# Mutating a minibinder against an OB-fold protein

The starting design is a 69-residue minibinder that lays two helices against its target, a nucleic acid binding OB-fold protein (tRNA/helicase-type) from Thermoproteota.

Target sequence: MSSNPSQEASPPTNIMDLKPGMEKVSVKARVIKAEAPRVIRTRNGPRTISNAVLGDETGRVEATLWGEKAGTLKEGDAVEVHGAWTTEFRGKVQLNIGRSSEVVRIDSGSVPEASEIPENSPTAPPGSGGPSRPPRRPFGGRRGFRRSDTGESDE

Starting design: QLEHLRMDFNFGGRFSASQRRLIRQVGRNFLEEMRDARSGEEQRIAFLAFSPILYEDYGVLASEYRLVQ

Binder helix 1 meets the target's R43 and N44 loop, while helix 2 crosses target W66 and W85. All structures and binding effects here are predicted by computation, not measured. Each step mutates the parent sequence, the best design so far. Residues are the binder's unless assigned to the target.

## Step 1: N29E/E56S

What does N29E/E56S, changing both helices, do?

Prediction: Predicted affinity falls. In the parent, N29 hydrogen-bonds to target N44, and E56 to target R99 and S100. The variant cannot be placed reliably, and either mutation could be responsible.

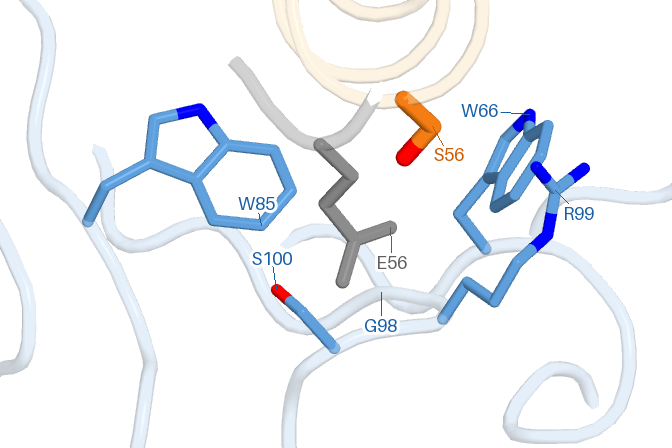
E56S, with the old side chain gray, the new one orange, and target W66, W85, R99 and S100 blue. The close-ups each come from a single predicted structure, whose polar contacts are dashed; the text counts only contacts that most of the models share.

## Step 2: D8R/E32L

What follows when D8R/E32L removes two acids?

Prediction: Predicted affinity is far lower, and the placement uncertain. D8 has no lasting target contact, while E32 makes a salt bridge with target R43 that leucine cannot form. The two effects are not separated.

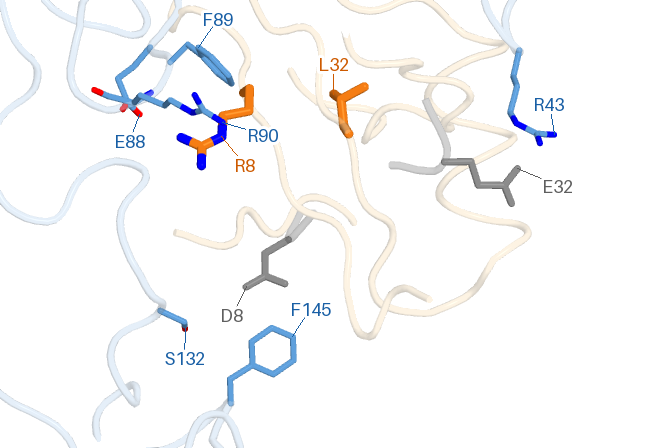
D8R/E32L overlaid on the parent's pose, with target R43, E88, F89 and R90.

## Step 3: N29S/D57W

How does N29S/D57W fare?

Prediction: It is predicted to impair binding severely. No dependable complex emerges, but serine may fall short of N29's partner, target N44, and tryptophan cannot replace D57's salt bridge to target R99.

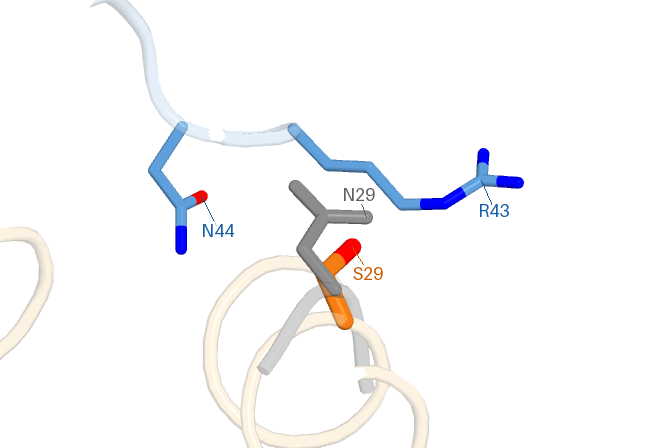
N29S overlaid on the parent's pose, with target R43 and N44.

## Step 4: Y55D/A62S

What comes of Y55D/A62S, in helix 2 and the following loop?

Prediction: Predicted affinity is lower, with no trustworthy pose. Y55 rests against target E23 and W85, and A62 against target G21. Aspartate might repel that glutamate, though A62S may also contribute.

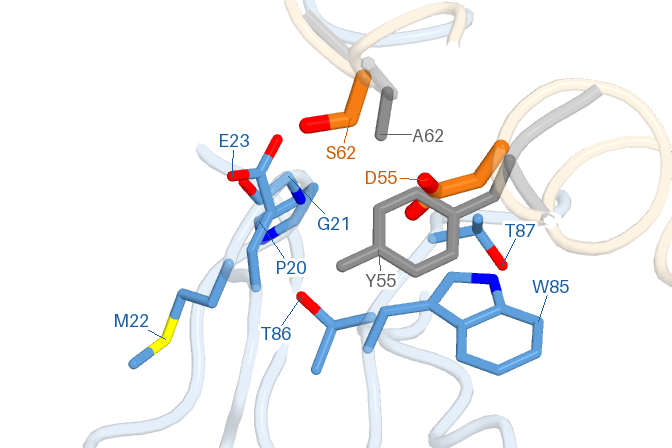
Y55D/A62S overlaid on the parent's pose, with target G21, E23 and W85.

## Step 5: Y55R

What if Y55R puts a positive charge there?

Prediction: Predicted affinity rises, and Y55R is carried forward. Arginine keeps tyrosine's contact with target W85 and turns packing against target E23 into a salt bridge. This apparently outweighs losing D57's bridge to target R99 as the binder shifts.

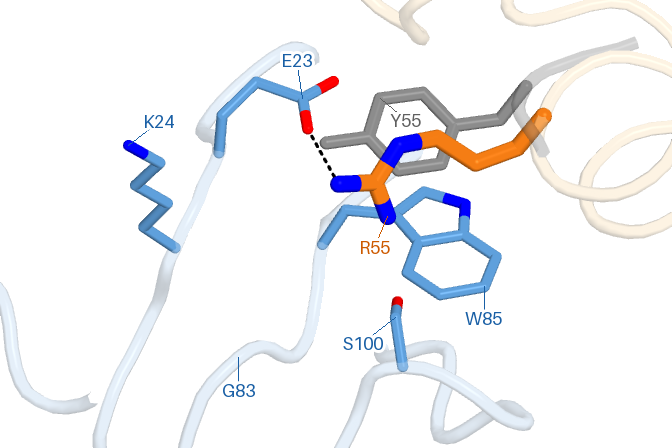
Y55R with target E23, W85 and S100.

## Step 6: I23L

Does I23L, in helix 1, matter?

Prediction: It is predicted to impair binding. Neither side chain holds contact with the target. M34 loses its packing against target F89, but the contacts do not explain why.

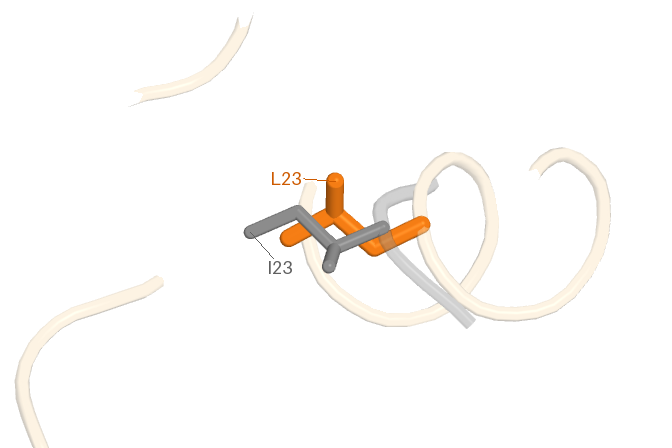
I23L, with no target residue near enough to draw.

## Step 7: E32Y/A49W

How are the aromatic rings of E32Y/A49W received?

Prediction: Predicted affinity falls. Y32 still touches target R43, without the salt bridge. A49 only grazes the target, whereas tryptophan presses against target I40, T42, N44 and W66. The binder moves, regaining D57's bridge but losing packing on target F89 and R38, so the added bulk may displace it.

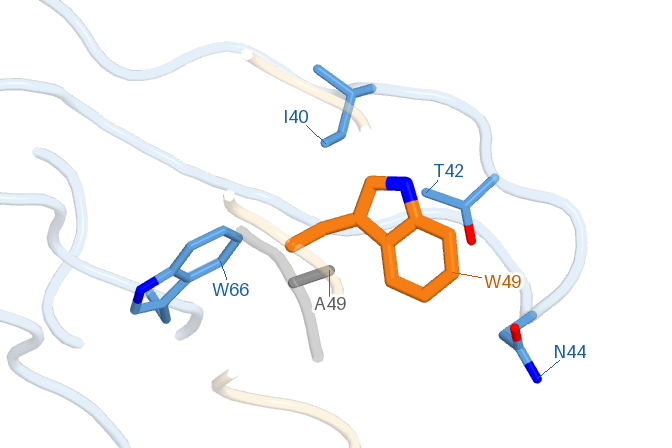
A49W with target I40, T42, N44 and W66.

## Step 8: R6P/R66K

What does R6P/R66K do in the binder's strands?

Prediction: Predicted affinity is lower. Lysine loses R66's packing against target G130, P131 and P134. Position 6 has no steady contact either way, though proline could distort its strand.

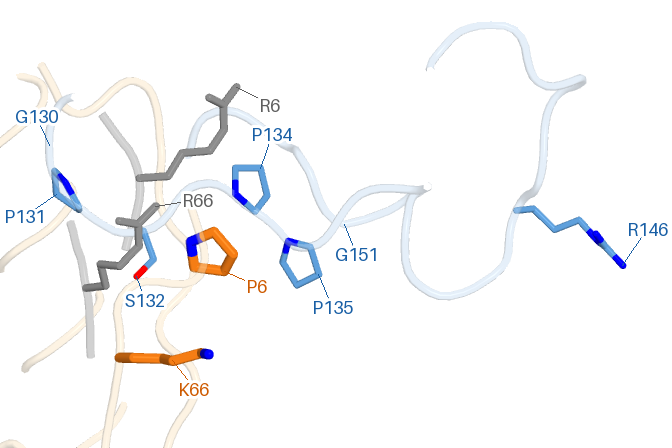
R6P/R66K with target G130, P131 and P134.

## Step 9: D8Y/P52A

What happens with D8Y/P52A, in strand 1 and helix 2?

Prediction: Predicted affinity rises sharply, and both mutations join the parent sequence. Unlike aspartate, Y8 lies against target P135. A52 keeps proline's contact with target W66, leaves target W85, and may allow a more regular helix. The repositioned binder regains D57's bridge to target R99 while E56 loses its own. Neither mutation can be credited alone.

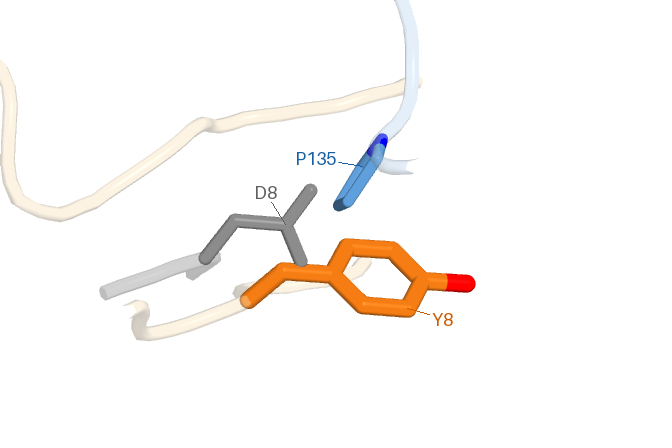
D8Y with target P135.

## Step 10: Y8R

What if Y8R trades that ring for a charge?

Prediction: Predicted affinity is about the same, so Y8 stays. A salt bridge with target D154 replaces packing on target P135, apparently an even exchange.

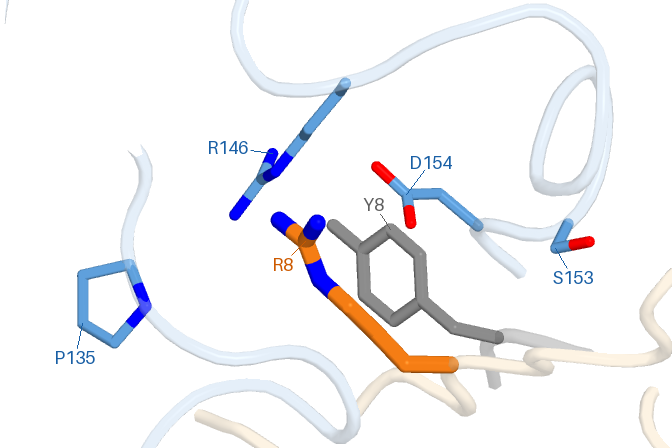
Y8R with target P135, S153 and D154.

## Step 11: V26A/E32A

What does trimming helix 1 with V26A/E32A do?

Prediction: Predicted affinity hardly changes, and the parent is kept. A26 loses valine's packing on target N44 but retains the backbone hydrogen bond. A32 still touches target R43, and its lost salt bridge appears dispensable here.

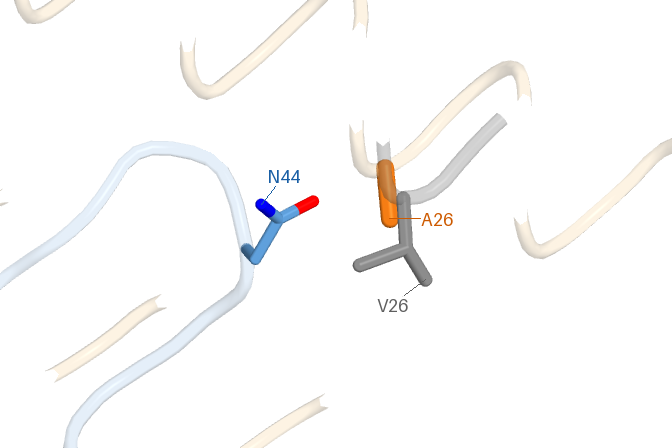
V26A with target N44.

## Step 12: R55L

How does the hydrophobic swap R55L fare?

Prediction: Predicted affinity falls steeply. Leucine still meets target W85 but loses the salt bridge to target E23. New polar contacts elsewhere in the shifted complex do not compensate, suggesting that packing alone is insufficient at position 55.

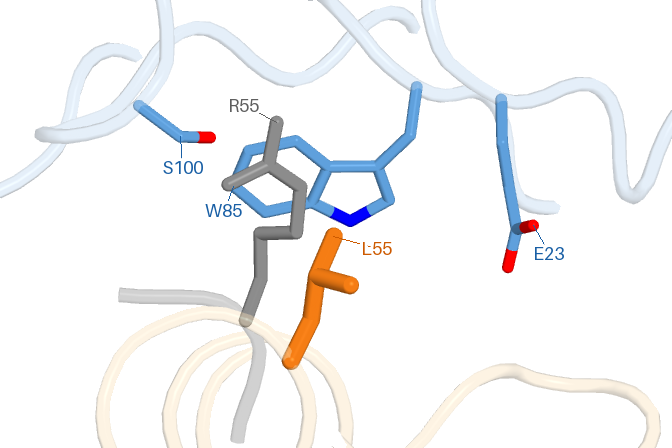
R55L with target E23, W85 and S100.

## Step 13: A52L

What follows from a larger side chain, A52L?

Prediction: It is predicted to impair binding. Alanine contacts target W66, while leucine also reaches target R47 and W85. The binder shifts and D57 loses its bridge to target R99, which suggests limited room here.

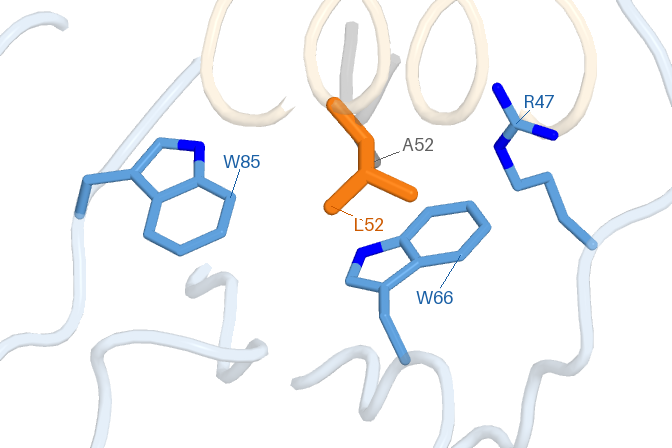
A52L with target R47, W66 and W85.

## Step 14: Y65F

What if Y65F removes a hydroxyl from strand 2?

Prediction: Predicted affinity is essentially unchanged, and Y65 stays. Tyrosine only brushes target T87 and phenylalanine makes no lasting contact, so the hydroxyl probably contributes little.

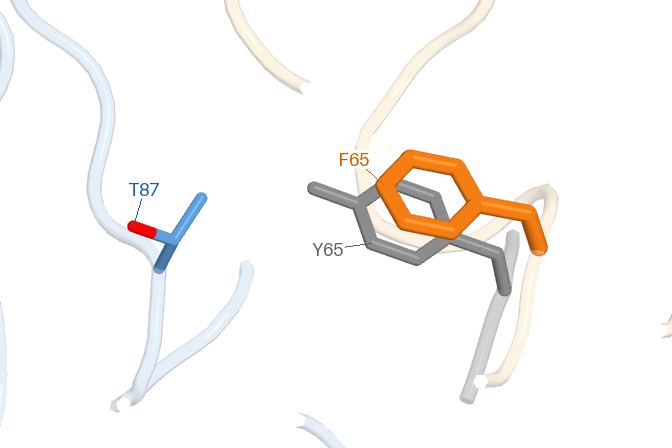
Y65F with target T87.

## Step 15: E33D/F50N

How does E33D/F50N, with one mutation in each helix, compare?

Prediction: It is predicted to improve binding, and both mutations are kept. The shorter D33 preserves glutamate's contacts with target T42 and R43 and forms a salt bridge with the latter. N50 hydrogen-bonds to target N44, where F50 has no steady partner. Both plausibly suit this polar loop, though their shares are unknown.

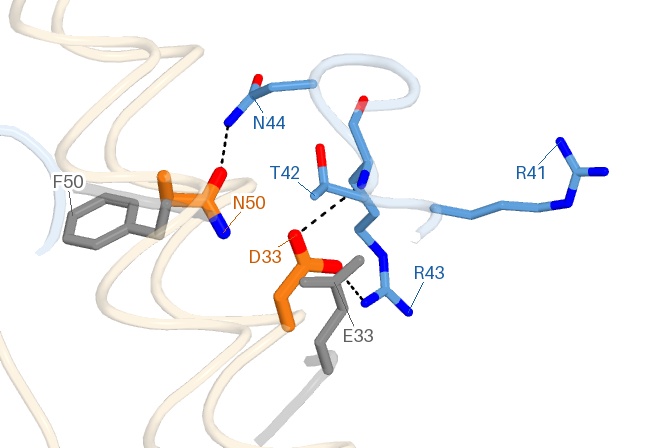
E33D/F50N with target T42, R43 and N44.

## Step 16: M7L/R55Y

What happens when M7L/R55Y alters strand 1 and restores tyrosine?

Prediction: Predicted affinity holds level, and the parent stays. Either residue at position 7 merely skims the target's tail. Y55 packs against target W85 and, unlike in the starting design, hydrogen-bonds to target E23, perhaps standing in for arginine's salt bridge.

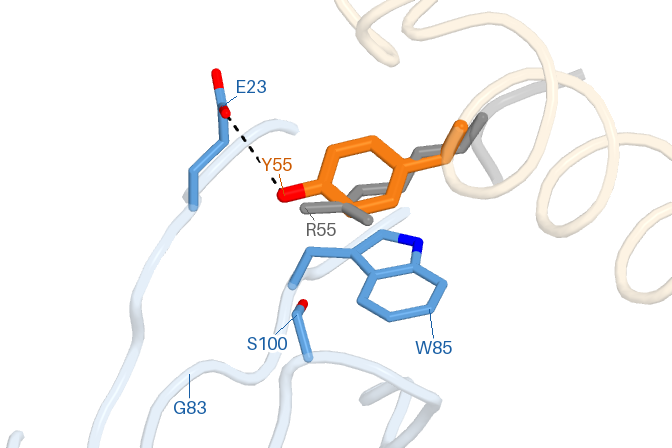
R55Y with target E23, W85 and S100.

## Step 17: E56V/V68N

What does E56V/V68N do in helix 2 and strand 2?

Prediction: Predicted affinity is lower. V56 still touches target W85 but loses glutamate's hydrogen bonds to target R99, and D57's bridge goes too. N68 keeps target R133 but gives up valine's packing on target S132 and P134. Either mutation could account for the decline.

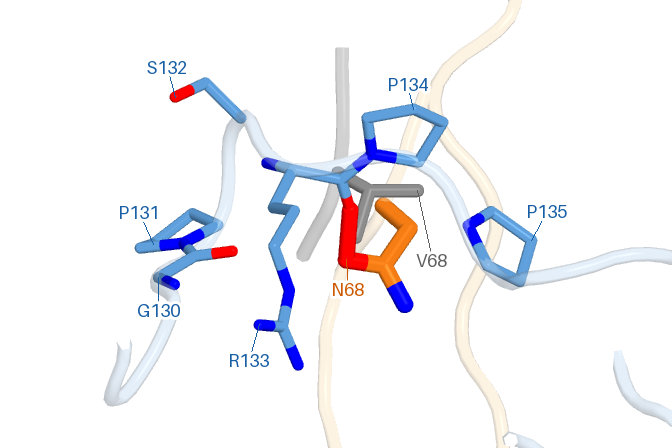
V68N with target S132, R133 and P134.

## What this target wants from a binder

The best design carries D8Y/E33D/F50N/P52A/Y55R, and its predicted affinity is far higher than that of the start.

Final design: QLEHLRMYFNFGGRFSASQRRLIRQVGRNFLEDMRDARSGEEQRIAFLANSAILREDYGVLASEYRLVQ

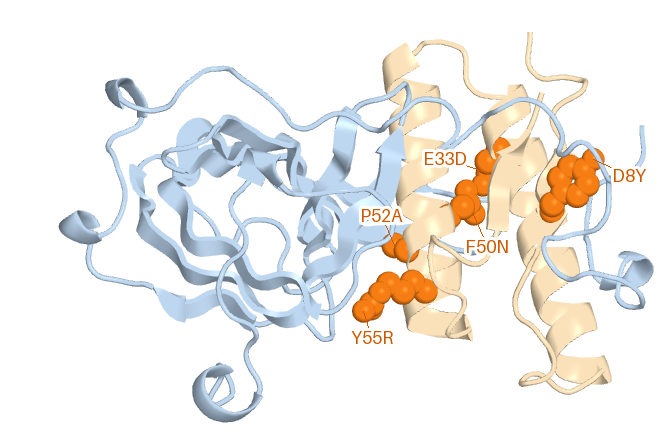
The final complex, with the target pale blue, the binder pale orange and mutated side chains as orange spheres.

The predictions favor a helix that covers target W66 with L48 and small residues at positions 49 and 52. Position 55 does best when it both packs on target W85 and forms a polar bond with target E23. Beside it, the acids E56 and D57 engage target R99.

At the target's R43 and N44 loop, the favored partners are polar: N29, D33 and N50. Along the target's proline-rich tail, R66 and V68 supply packing, and position 8 accepts tyrosine or arginine.

The predictions argue most directly against leucine at positions 55, 52 and 23. Paired mutations also caution against an acid at 55, bulk at 49, proline at 6, and replacing N29, E56 or D57.